User: The target is a DUF4189 domain-containing protein from Hyphomicrobiales.

Target sequence: MGKAMARFGLKRFLFVLGFMVALGSASAQAQGQFGALSLSPEGAWGYSASFATIDIAQDRAVEECRKYGKGCQIVRVFQNVCVAVARNEDSKNVIVNWVSGYNAAERTRRALANCRNDGGTDCRILKEFCTGDAR

Starting minibinder sequence: MTFEKAAKANKLFQEAKKEAKKVPDPEERVKVYSEGVEEYLKIFDDDEKEDFKEVIEEVKKLLKQ

The predicted pose of the binder on its target:
Amino acid sequence: MGKAMARFGLKRFLFVLGFMVALGSASAQAQGQFGALSLSPEGAWGYSASFATIDIAQDRAVEECRKYGKGCQIVRVFQNVCVAVARNEDSKNVIVNWVSGYNAAERTRRALANCRNDGGTDCRILKEFCTGDAR
Amino acid sequence: MTFEKAAKANKLFQEAKKEAKKVPDPEERVKVYSEGVEEYLKIFDDDEKEDFKEVIEEVKKLLKQ
Repeated sequence: MGKAMARFGLKRFLFVLGFMVALGSASAQAQGQFGALSLSPEGAWGYSASFATIDIAQDRAVEECRKYGKGCQIVRVFQNVCVAVARNEDSKNVIVNWVSGYNAAERTRRALANCRNDGGTDCRILKEFCTGDAR
Repeated sequence: MTFEKAAKANKLFQEAKKEAKKVPDPEERVKVYSEGVEEYLKIFDDDEKEDFKEVIEEVKKLLKQ
């Protein structure tokens, strides 16, 4: 199986490379434990996850937010955690809350409750995300 | 919280880092950062800051370098 075996060996090489990328070494390459959340006054938003530094995570989150609105600012930096973000449906008085940690159901429940407790009406989960290796 | 409160809080976080970076001694740099970040921490409810201690410790490690 001459040339086909050489290609088979190459496929194994590619599989090994893909495996290494999926393993902890990929998690260590600028493993990107950092994420950030950006928000504008009218409720445009962006987030980032799995970036190597706080600065890069912040820049990316603002960049994403700016696609949808003006005046985007970072509101939180996260490291290796899962987050639920809630906000109200009023662009004239934006309420935002996040909860990190807990399990998924609990962080979601708490984020919605906190949004309502802060006076938000029609609060909904805006986004759920994890940074780094958090699950 | 309102957008304004959230943005103000992040400004305190960034200012704490900036002021600490001006300090040449690593141990004093960490002390300055720790003091500056206390006001930032007061803005959040427990649910909003539970994990933030880890972020603060990571910043302290970077400031010591």

All structures and binding effects here are predictions from models, not measurements.

The first trial makes two binder substitutions, D47A and V55F. In helix 3, D47 hydrogen-bonds to target Y102 and forms a salt bridge with target R110, while V55 rests on target Q79. Is the variant predicted to bind better, worse or the same as the starting design?

Advisor: Worse, so the start remains the working design. A47 has no lasting contact, F55 lies against target R76 and V77, and the binder shifts. Losing the salt bridge may contribute, but the two effects cannot be separated.

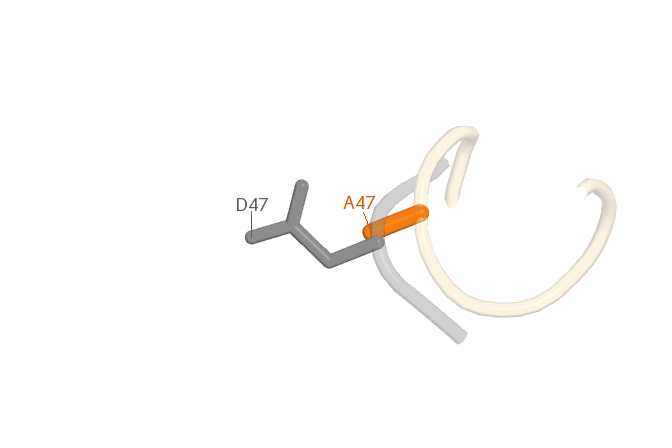
D47A is shown with the old binder overlaid on the new pose, the old side chain gray and the new orange; target residues would be blue, but none is close enough. Here and below, any dashes link polar atoms that lie close in one sampled model; the text counts only contacts that most of the models share.

User: Binder E58, in helix 3, leans on target F34. Would E58M be expected to bind less well than the working design?

Advisor: No, it is predicted to bind far better, and E58M joins the working design. The binder shifts, and M58 nestles among target F34, I54, V77, F78 and Q79. This largely nonpolar patch probably suits a flexible, hydrophobic side chain better than a carboxylate, which is costly to remove from water.

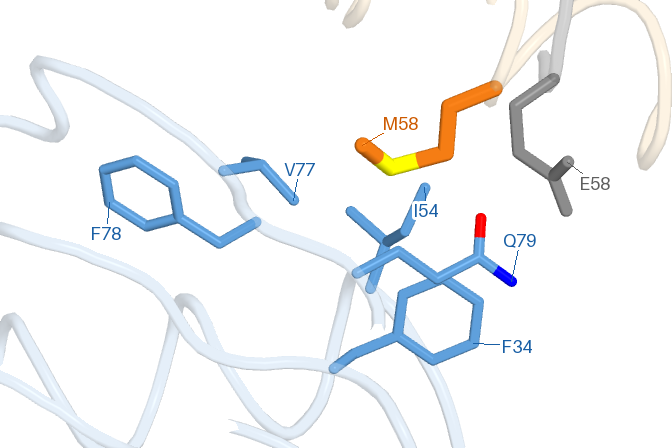
E58M is shown with target F34, I54, V77, F78 and Q79, the old binder overlaid on the new pose.

User: One turn along, binder L62 sits against target F34 and I54. Would L62M count as affinity-maturing in the models?

Advisor: No, predicted affinity stays about flat, and L62 is kept. M62 makes no consistent contact, which suggests that leucine's packing here adds little.

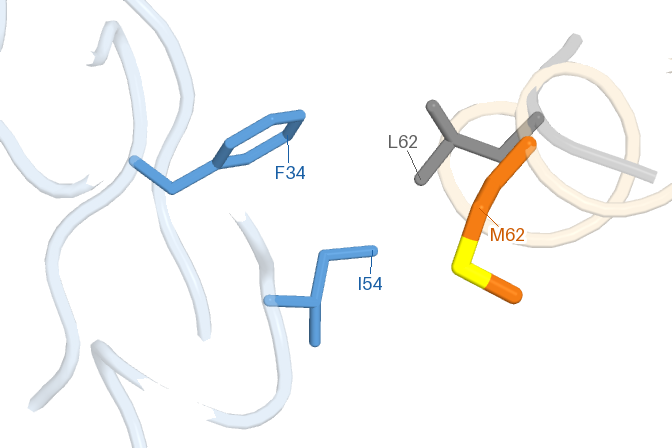
L62M is shown with target F34 and I54.

User: Binder D51, in helix 3, has a salt bridge and a backbone hydrogen bond with target R76, and both hydrogen-bonds to and packs against target W98. Is predicted binding better, worse or the same with D51E?

Advisor: Worse, so it is dropped. E51 keeps all those interactions, but binder N10 loses its hold on target V75, and binder F52 leaves target R76. The longer side chain may be accommodated at the expense of other contacts.

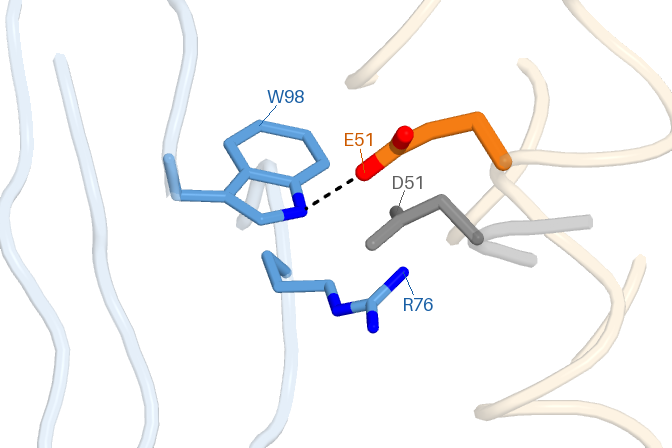
D51E is shown with target R76 and W98.

User: Binder M1 hydrogen-bonds through its backbone to target V96 and D118 and lies on target W98. Binder A7, in helix 1, touches target Q73. Would M1W with A7W be expected to bind less well?

Advisor: Yes, far less well in the prediction, and neither is kept. W1 retains the old contacts and adds packing on target V96, while W7 adds a hydrogen bond to target Q73. However, binder F3 loses its packing on target V94, and binder N10 its bond to the target V75 backbone. Either bulky ring could be unsettling helix 1.

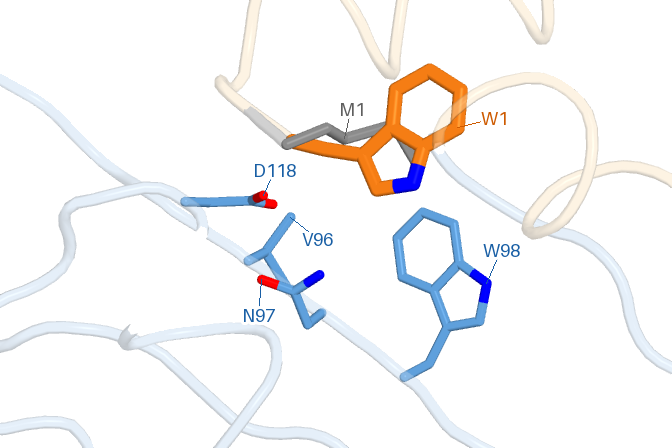
M1W is shown with target V96, N97, W98 and D118.

User: Binder F3, in helix 1, is surrounded by target L39, S40, P41, Q73, V75 and V94, and makes a backbone hydrogen bond with that V94. M1 lies on target W98. Would M1L with F3Q mature predicted affinity?

Advisor: No, it erodes it sharply, and the pair is discarded. The binder has no reliable modelled placement. A polar amide may fit poorly in the ring's largely hydrophobic pocket, though M1L could also be responsible.

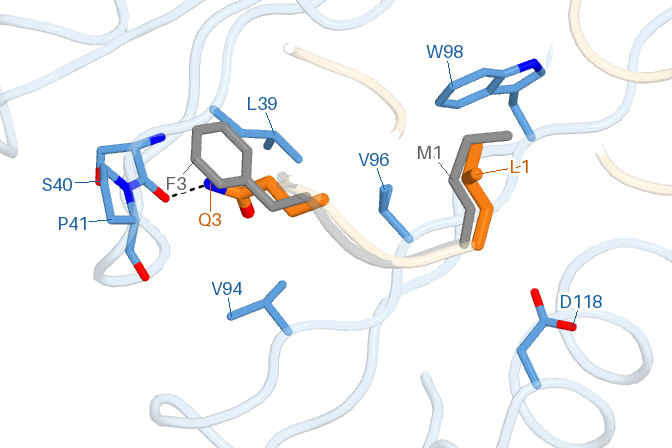
F3Q and M1L are shown with target L39, S40, P41, V94, V96, W98 and D118.

User: Binder A6, in helix 1, rests against target V75. Is A6K predicted to be better, worse or the same for binding?

Advisor: Far worse, so alanine stays. The models cannot place the binder with confidence. A long, charged side chain probably cannot be accommodated where a methyl group meets a nonpolar surface.

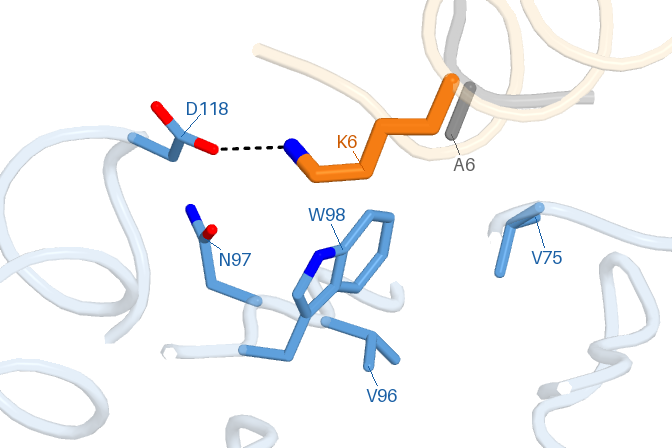
A6K is shown with target V75, V96, N97, W98 and D118.

User: Binder A7 touches target Q73, and binder D51 engages target R76 and W98. Would A7Q with D51K be expected to weaken binding?

Advisor: Yes, the predicted loss is large, and both are left behind. Q7 still touches target Q73. K51 keeps the backbone bond to target R76, but its salt bridge is now with target D118, and its contacts with target W98 disappear. A positive charge near an arginine may be unfavorable, but this trial does not isolate it.

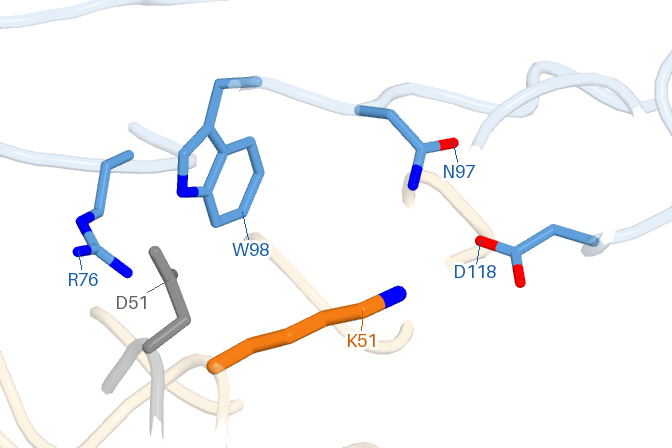
D51K is shown with target R76, N97, W98 and D118.

User: Binder Q14, in helix 1, hydrogen-bonds to target Q58. Would Q14K be considered affinity-maturing in the models?

Advisor: No, predicted affinity is essentially flat, and Q14 remains. K14 only grazes target Q58, so the hydrogen bond seems dispensable.

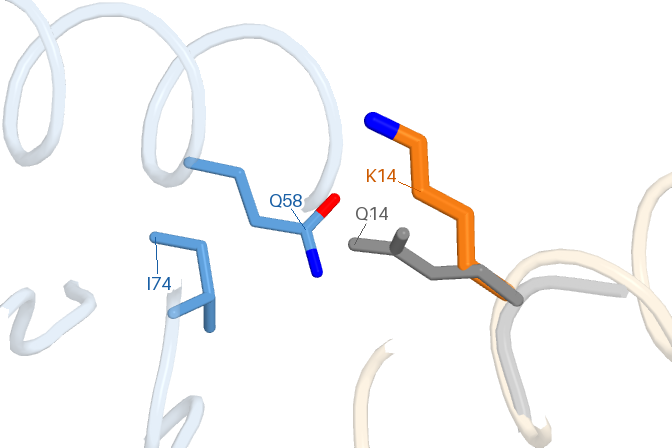
Q14K is shown with target Q58 and I74.

User: Binder F3 occupies the pocket around target L39, P41 and V94. Is F3T alone predicted to bind better, worse or the same?

Advisor: Far worse, and it is not adopted. T3 packs only on target L39, and the backbone bond to target V94 is gone. A small side chain with a hydroxyl is probably a poor match for these nonpolar walls.

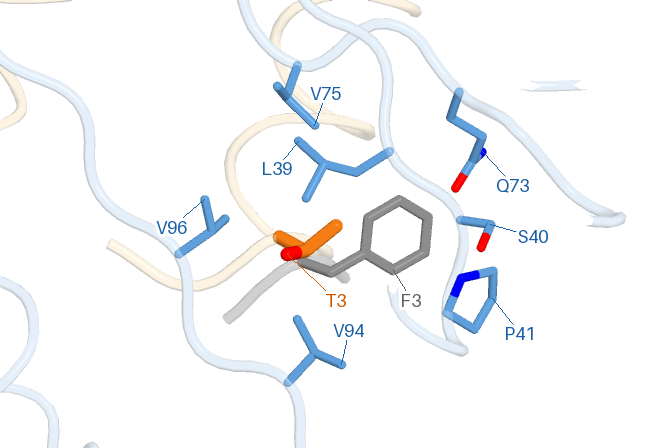
F3T is shown with target L39, S40, P41, Q73, V75, V94 and V96.

User: Would F3V, replacing the same ring in that pocket, be expected to bind less well than the working design?

Advisor: No, about as well by prediction, and F3 stays. V3 also loses the backbone bond, but packs against target L39, P41 and V94. Valine resembles threonine with a methyl in place of the hydroxyl, so nonpolar character appears to matter more here than an aromatic ring.

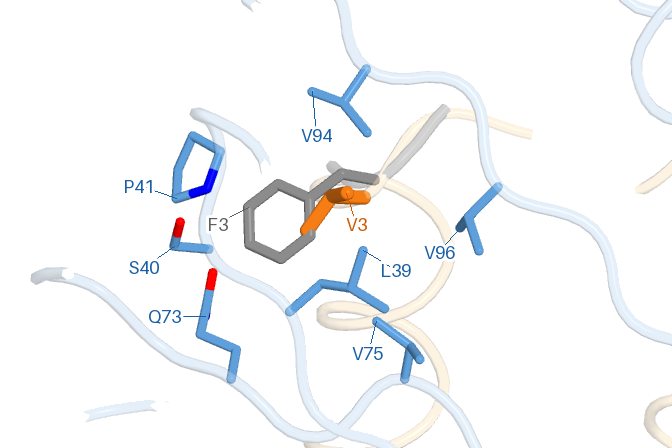
F3V is shown with target L39, S40, P41, Q73, V75, V94 and V96.

User: In helix 3, binder D51 contacts target R76 and W98, while binder V59 just brushes target I54. Would D51G with V59P mature affinity in the models?

Advisor: No, predicted affinity erodes badly, so neither is retained. G51 only skims target R76, V81 and S100, and P59 remains at the fringe of target I54. The binder shifts, loosening its F3 and A7 contacts. Glycine and proline both tend to destabilize helices, so either could be responsible.

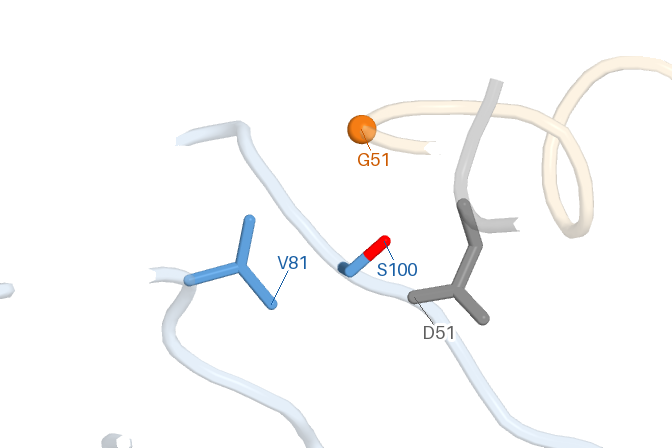
D51G is shown with target V81 and S100, the old binder overlaid on the new pose.

User: Binder A6 meets target V75, and binder L62 meets target F34 and I54. With A6S and L62R, is predicted binding better, worse or the same?

Advisor: Far worse, leaving the working design unchanged. No dependable binding arrangement emerges. Both substitutions bring polar groups to hydrophobic surfaces, a plausible cost at either site.

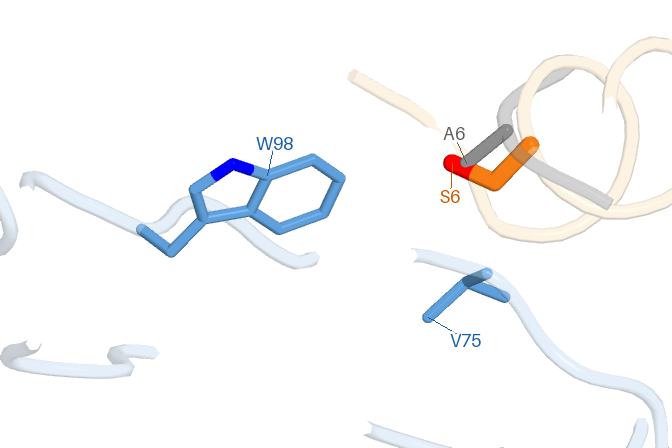
A6S is shown with target V75 and W98.

User: Binder F3 fills its pocket, reaching target Q73 and V75, and binder V55 now rests on target R76. Would F3L with V55F be expected to bind less well?

Advisor: Yes, much less well in the models, and the pair is dropped. L3 stays in the pocket but misses target Q73 and V75. F55 touches target R76 and V77, while binder F52 and N10 lose contacts. Since valine is tolerated at position 3 and V55F appears in an earlier losing pair, crowding by F55 is a reasonable but unproven suspicion.

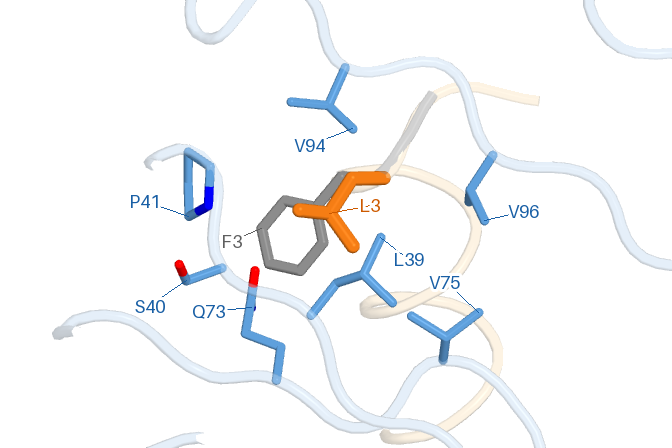
F3L is shown with target L39, S40, P41, Q73, V75, V94 and V96.

User: Binder M1 lies on target W98, and binder F3 sits by target L39 and P41. Would M1W with F3Y be affinity-maturing in the predictions?

Advisor: No, predicted affinity drops steeply, and neither is carried forward. W1 preserves methionine's contacts. Y3 keeps most of the pocket, loses target Q73 and hydrogen-bonds to the target G71 backbone, while binder F52 leaves target W98. These modest differences do not explain so large a loss.

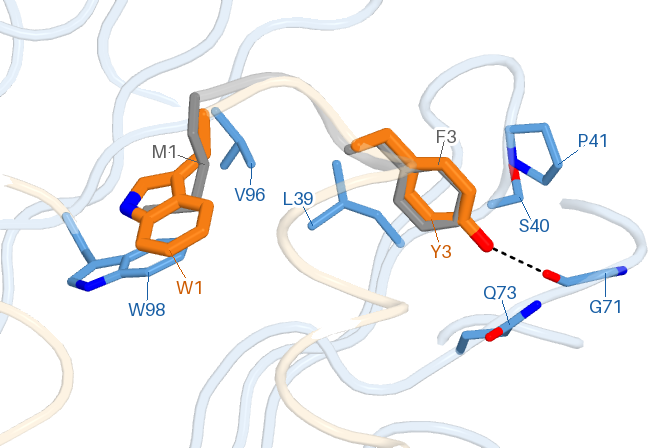
F3Y and M1W are shown with target L39, S40, P41, G71, Q73, V96 and W98.

User: Binder M1 and F3 make backbone hydrogen bonds with target V96 and V94, respectively. Is M1R with F3W predicted to be better, worse or the same?

Advisor: Worse, so both original residues stay. R1 trades methionine's contacts for a hydrogen bond to target N93. W3 keeps much of the pocket and reaches target W98, but binder D51 loses its salt bridge with target R76. Releasing the binder's N-terminus may contribute, as may the larger ring.

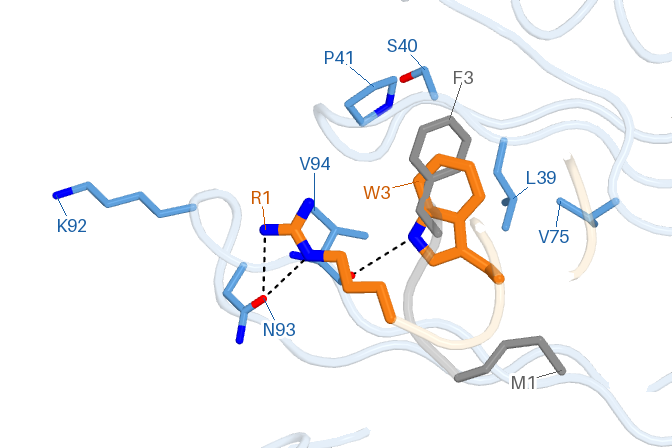
F3W and M1R are shown with target L39, S40, P41, V75, K92, N93 and V94.

User: Binder K17, in helix 1, forms a salt bridge with target D55, and binder D51 forms one with target R76 while contacting target W98. Would K17R with D51E be expected to bind less well?

Advisor: No, it is predicted to bind better, and both enter the working design. R17 keeps the salt bridge and adds packing on target I54. E51 retains only the backbone bond to target R76, while binder E54 gains a hydrogen bond to target S100. Arginine's broad, flat end may suit a site with an acid beside a nonpolar residue. D51E alone is unfavorable, which points toward K17R, but K17R is untested alone and the two may depend on each other.

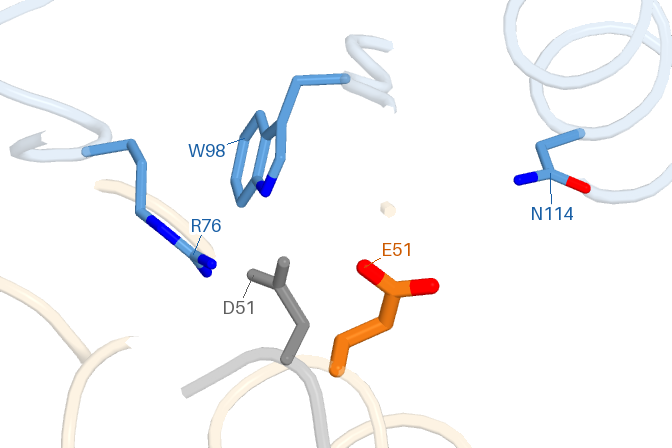
D51E is shown with target R76, W98 and N114.

User: Binder E39, in helix 2, has no persistent target contact. Would E39K count as affinity-maturing in the models?

Advisor: No, predicted affinity stays about level, and E39 is kept. K39 makes no lasting contact either, so the charge reversal is probably too remote to matter.

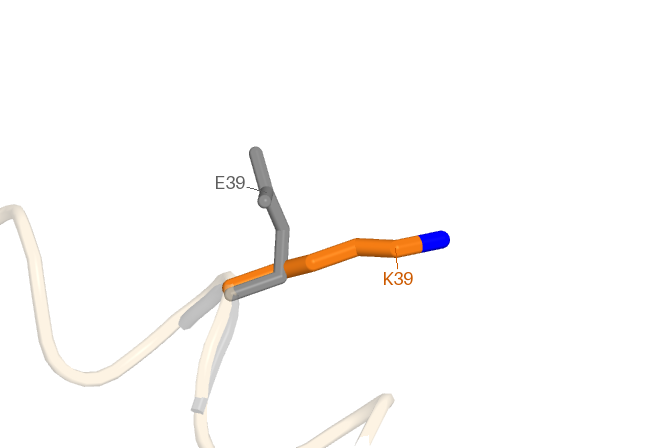
E39K is shown with no target residue near enough to draw.

User: Which design is best overall, and what does this target want from a binder?

Advisor: The best carries K17R, D51E and E58M. It is predicted to bind far better than the start, with a confidently modelled interface.

Final sequence: MTFEKAAKANKLFQEARKEAKKVPDPEERVKVYSEGVEEYLKIFDDDEKEEFKEVIEMVKKLLKQ

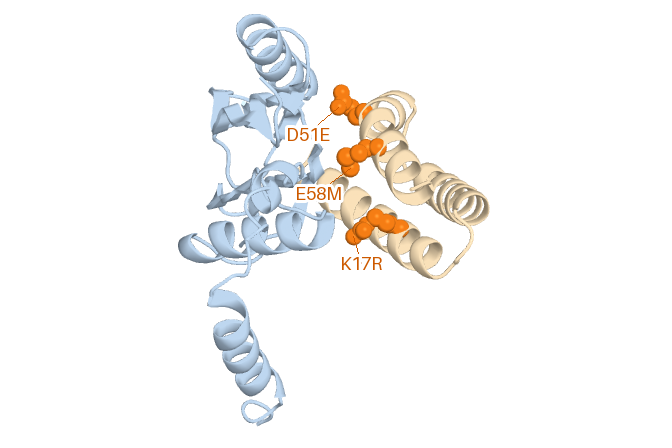
The final complex is shown with the target pale blue, the binder pale orange and the substituted side chains as orange spheres.

The predictions favor an interface carried by the binder's N-terminus and helices 1 and 3. At the N-terminal end, they favor M1 with its backbone bonds to target V96 and D118, nonpolar phenylalanine or valine at position 3 by target L39, P41 and V94, and alanine at position 6 against target V75. Farther along, binder N10 lies on target I74 and V75, and a positive residue at 17 pairs with target D55.

In helix 3, methionine rather than glutamate at 58 gives the clearest predicted gain, although in the final model it packs only on target Q79, with binder L62 covering target F34 and I54. Target R76 takes a backbone bond from binder E51, a salt bridge from binder E54 and packing from binder V55. Binder positions 14 and 39 tolerate lysine, and 62 tolerates methionine.

The predictions disfavor threonine at 3, lysine at 6 and D51E on its own. With less certainty, because they appear only in pairs, they also argue against bulky rings at 1, 7 and 55, lysine at 51, and glycine or proline within helix 3.